Biochemist: Which surface of the target, bacterial S-adenosylmethionine decarboxylase proenzyme, does this 94-residue minibinder cover?

The target sequence is MTGREWIVDAYGCLPDTLKDRDRLERLFQRLIDVLDLHPVAPPLWHAFPQPGGYTGFVMLSESHLACHTFPEHGSLCLNLFSCRPRPEFNYVFLLTREFGAESVRVRRIERPYGVLPPAA

The starting binder is NDPDASPDDAGLPGAERARRRALRRLIRRAEKIWLPLEKKLIAMQKQIKAVRKNDSLSEEEKQRRIQAILDAYRPVIEEYQRSLAEYMAEKAAL

Computed backbone of the complex, before any changes:
Amino acid sequence: MTGREWIVDAYGCLPDTLKDRDRLERLFQRLIDVLDLHPVAPPLWHAFPQPGGYTGFVMLSESHLACHTFPEHGSLCLNLFSCRPRPEFNYVFLLTREFGAESVRVRRIERPYGVLPPAA
Amino acid sequence: NDPDASPDDAGLPGAERARRRALRRLIRRAEKIWLPLEKKLIAMQKQIKAVRKNDSLSEEEKQRRIQAILDAYRPVIEEYQRSLAEYMAEKAAL
Repeated sequence: MTGREWIVDAYGCLPDTLKDRDRLERLFQRLIDVLDLHPVAPPLWHAFPQPGGYTGFVMLSESHLACHTFPEHGSLCLNLFSCRPRPEFNYVFLLTREFGAESVRVRRIERPYGVLPPAA
Repeated sequence: NDPDASPDDAGLPGAERARRRALRRLIRRAEKIWLPLEKKLIAMQKQIKAVRKNDSLSEEEKQRRIQAILDAYRPVIEEYQRSLAEYMAEKAAL
């Protein structure tokens, strides 16, 4: 039994796009639709007063999706935890197009929750 | 009021401000093209999901129906791919 977490980091983003709540809501909705995610409640958003930016979180029936934006650094962090296999998704194209990202790093981490980890 | 300008560009070199302005223009143009196409592709994915969930169909019939859906959406898929490729090329030239 293993969960998977996609850790997605975008760099060199346009700061104004990282403060655009409607754009961030569209990002979440697109991931929900394309990856067939099942929210149990509407996404939660918290706006930072200065220099701006958002924390976003949506609870899924099987996992969660979260993001943080850092307009002062031109950075976006996103993670998706899933207890089930998910299709490949092209985060690089999405974030480059939506935020003007100069680079995007995608990591997938295995989270074996049904097996005791090996001793160090 | 210039929609391509941003207070966040204050203090940047003129060349970088100009590049950011051009990039904002590019993103706005691209959104007008790809948002409607994306909506159609999500509809395609929902149709495929409905076929996969239909227990009255054999696996062979499911595959035939899924292929027919993909074939019907081929012009949309190709236009979406072209719009993304055009965006990436234009961005790289900034």

Structural biologist: It covers a largely helical face, where charged target residues such as R26, R30, R97 and E102 lie alongside L14, P15 and T96. Two binder helices and a loop reach this surface. All the structures and effects I describe are computed predictions, not measurements, and real binding may differ.

Biochemist: Take the starting binder as the reference. True or false: L84G would boost its affinity.

Structural biologist: True, predicted affinity goes up, and this variant becomes the reference. On the second helix, L84 has no stable target contact, while glycine just grazes the target's F93. Removing bulk may let the helix settle more comfortably, though the contacts alone hardly explain the gain.

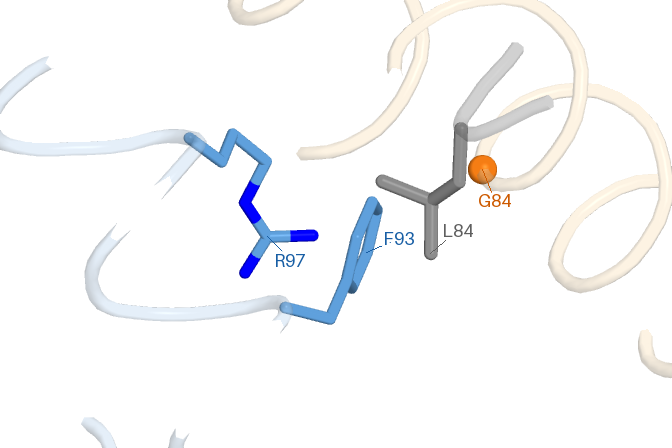
L84G near target F93 and R97, with the old side chain gray, the new one orange and target residues blue. In every panel, a dashed line is a polar contact in that particular model; the discussion ignores those that don't recur across predictions.

Biochemist: Up, down or flat: how does Y87F affect binding?

Structural biologist: Up, in the prediction, so F87 joins the reference. Either ring on the second helix rests against the target's T96 and R97, but phenylalanine gives up a hydrogen bond to the T96 backbone. Perhaps that bond fails to repay the cost of stripping water from tyrosine's hydroxyl.

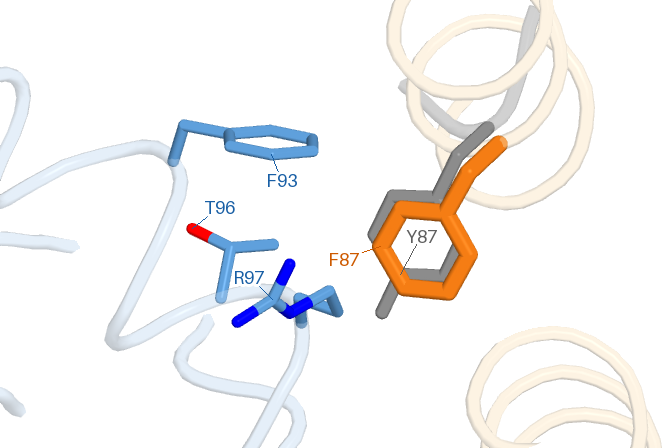
Y87F with target F93, T96 and R97.

Biochemist: What is the impact of R19E on binding strength?

Structural biologist: Predicted strength drops sharply, and the reference stands. R19, on the first helix, forms a salt bridge with the target's E102. Glutamate finds no lasting partner, and the binder takes a different pose. I infer that turning attraction into repulsion unsettles this end of the interface.

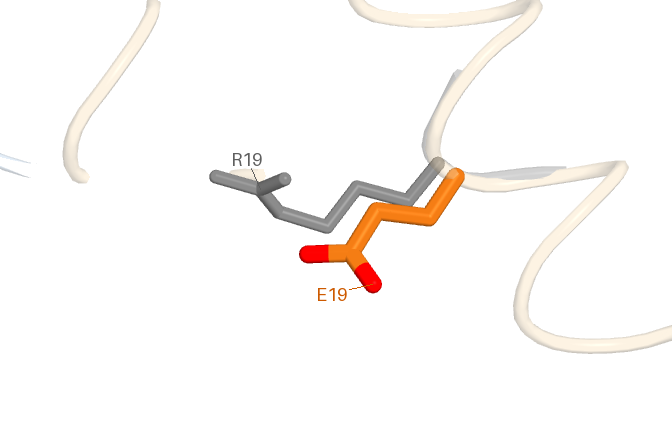
R19E, with the old binder overlaid on the new pose and no target residue near enough to draw.

Biochemist: Are L23R, Q45M and K91L together likely to reinforce the interaction?

Structural biologist: No, they are predicted to undermine it badly, so none is kept. The pose changes, and binder position 23 trades nonpolar contact with target L14 and G100 for backbone hydrogen bonds and a salt bridge to E102. Binder M45 reaches target D36. Meanwhile, K91L gives up bonds to the target's A101 backbone and E102, leaving only faint contact with V92 and T96. The new contacts apparently cannot cover the losses, but I cannot blame one replacement.

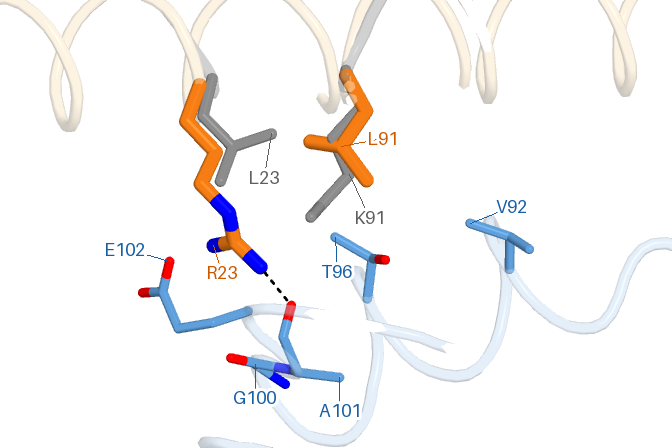
L23R and K91L with target V92, T96, G100, A101 and E102, the old binder overlaid on the new pose.

Biochemist: Evaluate the effect of E31P on affinity.

Structural biologist: There is no discernible predicted effect, so E31 stays. This first-helix glutamate pairs with target R23 and R26 but also sits near the negative E98. Proline loses both attraction and repulsion, while other binder residues gain contacts with target F93 and R97. These changes may balance, despite proline's tendency to disturb helices.

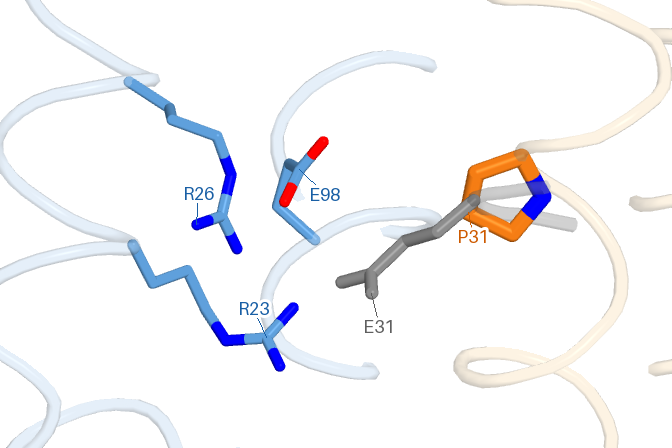
E31P with target R23, R26 and E98.

Biochemist: Your verdict on D8F, G84F and F87Y: help, hindrance or neither?

Structural biologist: A large hindrance to predicted binding, and the reference is unchanged. In the binder's loop, F8 lies against target P15, D16 and K19 but cannot keep aspartate's salt bridge to K19. Binder F84 puts bulk against target F93, and Y87 restores the hydrogen bond to T96. Those two run against the earlier gains, although each replacement's share is unresolved.

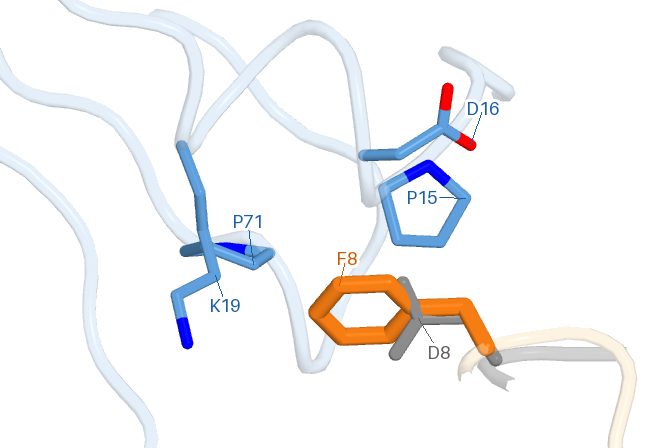
D8F with target P15, D16, K19 and P71.

Biochemist: True or false: I27L, K39E and K49R would raise affinity.

Structural biologist: True, computed affinity rises, and all three first-helix replacements enter the reference. Where I27 skims several target residues, L27 settles against R97 and G100. Binder R49 keeps lysine's salt bridge to target D36, and position 39 has no regular partner before or after. Binder Y80 also gains contact with target F93. A better fit for leucine is plausible, but it is not tested alone.

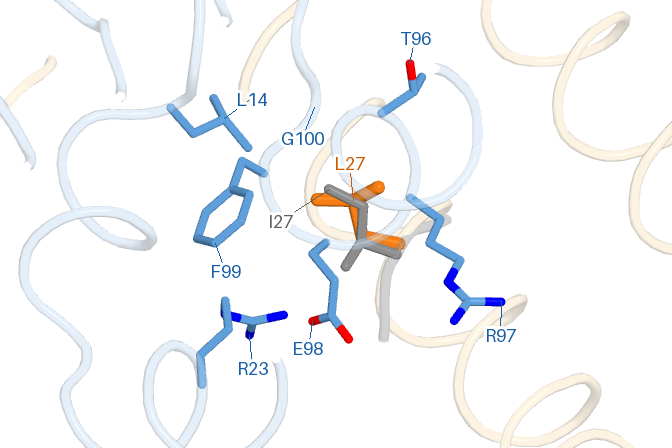
I27L with target L14, R23 and T96 through G100.

Biochemist: Does Y80W send binding up, down or leave it flat?

Structural biologist: Flat, as modelled, so Y80 remains. From the second helix, tyrosine leans on the target's F93 and hydrogen-bonds to R97. Tryptophan lies against both without that bond, which looks like an even exchange.

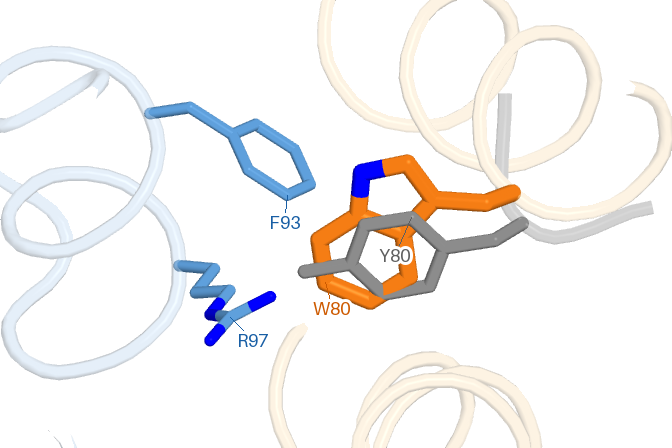
Y80W with target F93 and R97.

Biochemist: Identify the impact of E38A on binding strength.

Structural biologist: Predicted strength is essentially unaffected, and the reference keeps E38. This first-helix glutamate bridges to target R30 and R97, whereas alanine only brushes R30. Binder Y80 picks up a hydrogen bond to R30, which may compensate. Salt bridges near water can also be worth less than they appear.

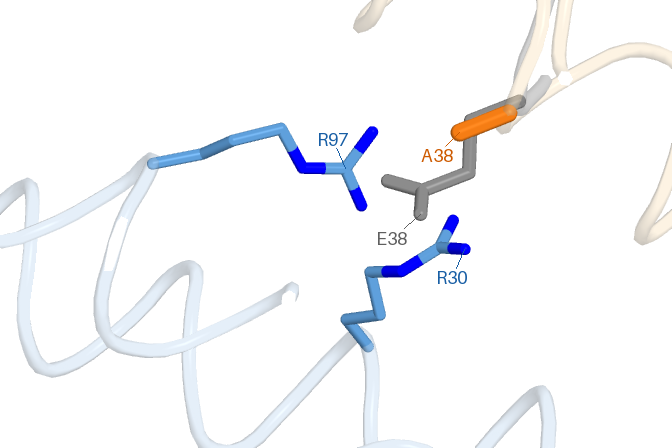
E38A with target R30 and R97.

Biochemist: Is E38S with F87Y likely to reinforce the interaction?

Structural biologist: No, the pair is expected to undermine it and is left behind. Binder S38 loses both salt bridges and scarcely reaches target R30. Binder Y87 regains its bond to the target's T96 backbone, while binder K91 loses contact with T96. Since alanine is tolerated at 38 and phenylalanine alone beats tyrosine at 87, I suspect the returning hydroxyl.

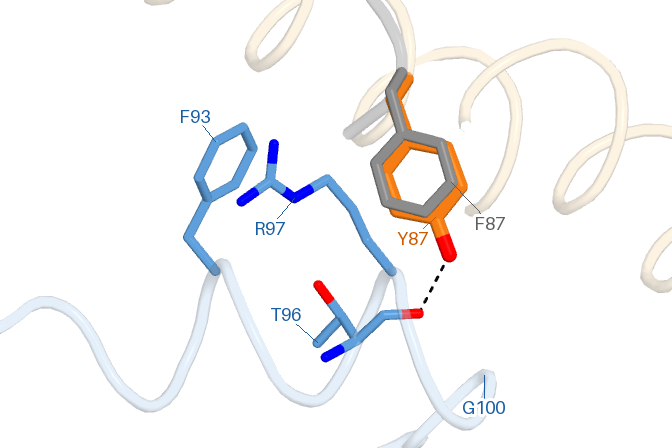
F87Y with target F93, T96, R97 and G100.

Biochemist: How do you evaluate the effect of W34L and Q45L on affinity?

Structural biologist: Predicted affinity increases, making this the reference. On the first helix, W34 presses against target R97 and E98, while L34 only skims F93 and R97. Position 45 stays marginal, near target V34. Elsewhere, binder I42 gains contact with target R30 and binder R49 bonds to the V34 backbone, although binder Y80 loses its contacts. A smaller residue at 34 may let the helix seat better, but the credit belongs to the pair.

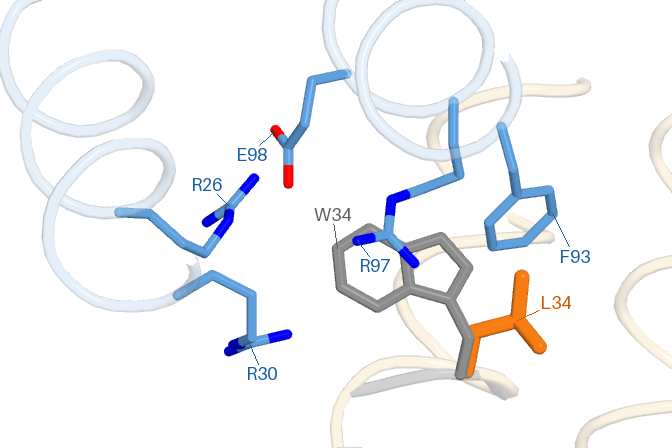
W34L with target R26, R30, F93, R97 and E98.

Biochemist: Are R19H, L35M and E39K a help, a hindrance or neither?

Structural biologist: Neither, by prediction, so the reference holds. Binder H19 retains just a trace of contact with target E102, and M35 rests on target R26 as leucine does. Binder K39 loses the salt bridge that E39 now makes to target R30. Losing the bridge at 19 is thus tolerable in this combination, suggesting that R19E suffers from the negative charge it introduces.

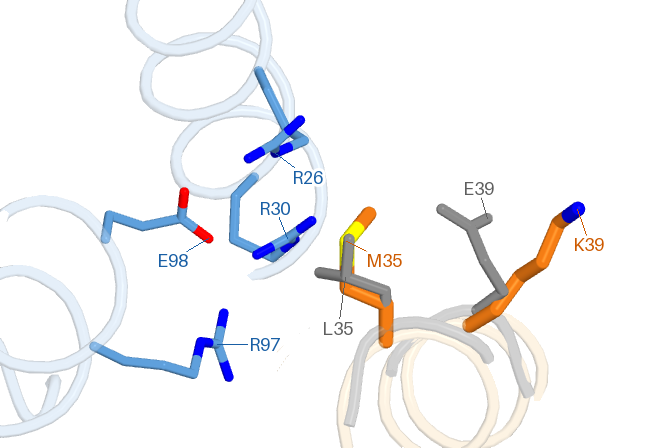
L35M and E39K with target R26, R30, R97 and E98.

Biochemist: True or false: E38D would boost affinity.

Structural biologist: False; modelled affinity stays level, and E38 is retained. The shorter aspartate still pairs with target R30 and R97. Binder E39 and I42 lose their contacts with R30, while binder Y80 recovers target F93 and R97, so the surrounding adjustments may cancel.

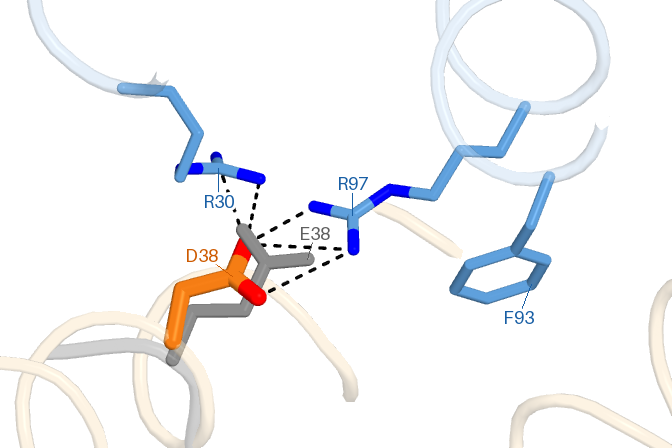
E38D with target R30, F93 and R97.

Biochemist: Up, down or flat for E31T, L35F and L45K?

Structural biologist: Far down, in the prediction, and none carries forward. Binder T31 loses the salt bridges to target R23 and R26, and position 35 moves from target R26 to F93 and R97. Binder K45 gains a backbone hydrogen bond to target V34 and several nearby contacts. The pose shifts, and binder D8 loses target P15 and K19. Local gains may come at the expense of the overall fit.

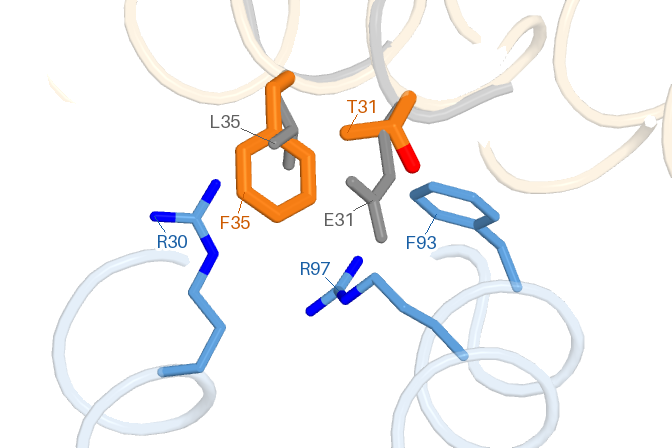
L35F and E31T with target R30, F93 and R97, the old binder overlaid on the new pose.

Biochemist: What impact do E31W and L35Y have on binding strength?

Structural biologist: Computed strength is about the same, leaving the reference in place. Binder W31 lies against target R26 in place of glutamate's salt bridges, and position 35 switches from target R26 to R30. Aromatic rings can associate favorably with arginine, which may make up for the lost charge pairing.

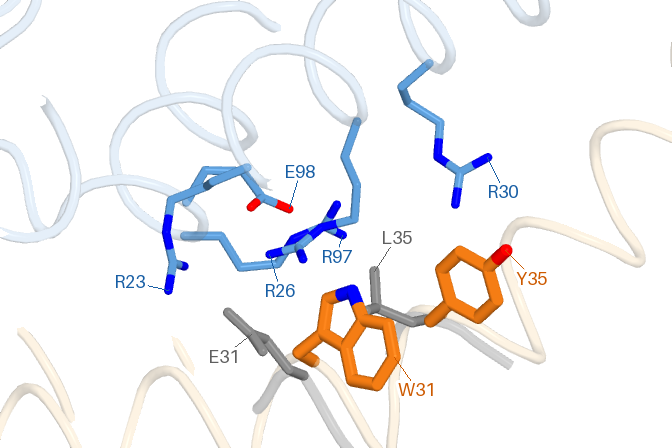
E31W and L35Y with target R23, R26, R30, R97 and E98.

Biochemist: Would D8S, R19T and L27P reinforce the interaction?

Structural biologist: No, they are predicted to weaken it greatly and are dropped. Binder S8 and T19 lose the salt bridges to target K19 and E102, respectively. In a shifted pose, binder P27 meets target F93, T96 and R97, while binder L23 and R24 leave target L14. Proline may distort the first helix just as two charge pairs disappear, but these causes cannot be separated.

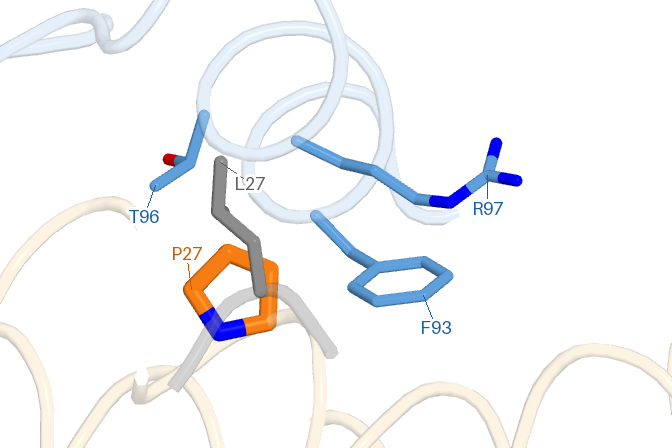
L27P with target F93, T96 and R97, the old binder overlaid on the new pose.

Biochemist: Evaluate L35F, L45N and F87L for their effect on affinity.

Structural biologist: Predicted affinity decreases, so the reference stays. Binder F35 keeps the contact with target R26, but N45 loses leucine's light touch on target V34, and binder R49 loses its backbone hydrogen bonds. Binder L87 no longer holds against target T96 and R97. Either the missing ring or the loosening around 45 and 49 could account for the decline.

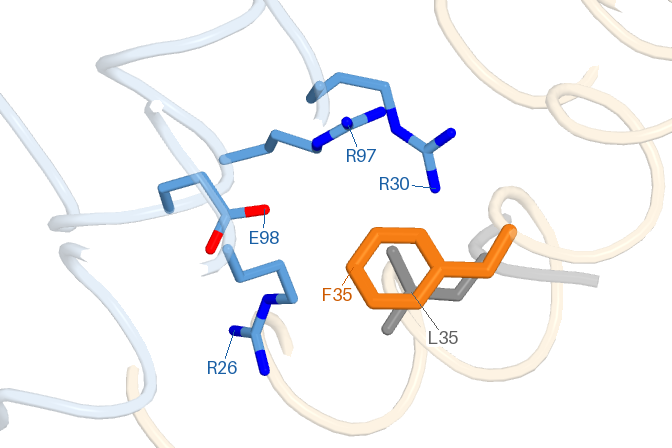
L35F with target R26, R30, R97 and E98.

Biochemist: What is your verdict on L34F with L35D: help, hindrance or neither?

Structural biologist: Neither, really, for predicted binding, and the pair is not adopted. Binder F34 makes fuller contact with target F93 and R97. Binder D35 swaps leucine's nonpolar contact for salt bridges to target R26 and R30. However, it sits near the target's negative E98, and binder E39 loses its own bridge to R30, possibly offsetting the gains.

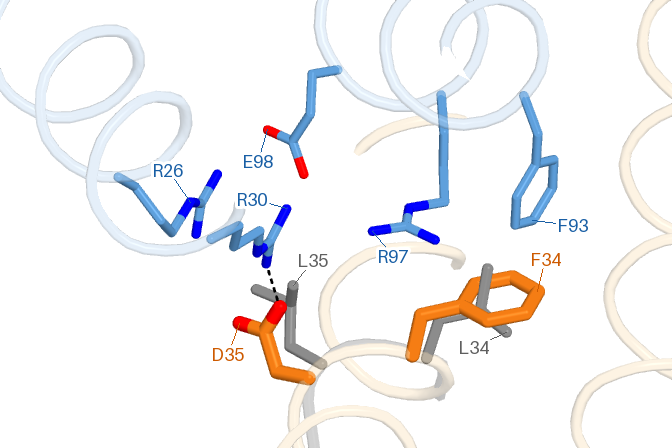
L35D and L34F with target R26, R30, F93, R97 and E98.

Biochemist: Which design is best overall?

Structural biologist: The reference carrying I27L, W34L, K39E, Q45L, K49R, L84G and Y87F. It is predicted to bind far better than the start, with a confidently modelled interface.

Its sequence is NDPDASPDDAGLPGAERARRRALRRLLRRAEKILLPLEEKLIAMLKQIRAVRKNDSLSEEEKQRRIQAILDAYRPVIEEYQRSGAEFMAEKAAL

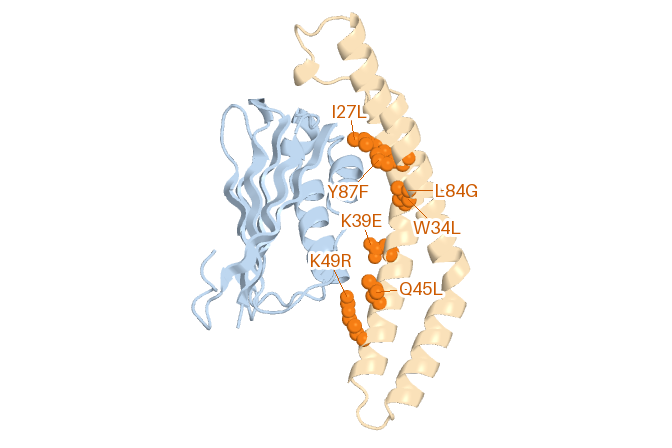
The whole final complex, with the target pale blue, the binder pale orange and side chains that differ from the start as orange spheres.

Biochemist: What does this target want from a binder?

Structural biologist: On the binder's second helix, the predictions favor glycine at 84 and phenylalanine at 87, facing target F93, T96 and R97. Each has support from a single replacement. Leucines at 27, 34 and 45, along with E39 and R49, are favored only as parts of combinations.

The preferred pose also sets binder L23 against target L14 and matches charges around the edges: binder D8 with target K19, R24 with target D16, R49 with target D36, and R19 and K91 with target E102. Binder positions 31, 35 and 38, facing the target's arginines, accept varied chemistry, and extra contacts there bring no clear predicted gain.

The predictions argue against a negative charge at binder position 19 or a hydroxyl on the ring at 87. More tentatively, they disfavor losing that ring, putting proline at 27, or removing several edge contacts at once. Every variant that displaces the binder fares much worse, so they favor side chains that fit the existing pose.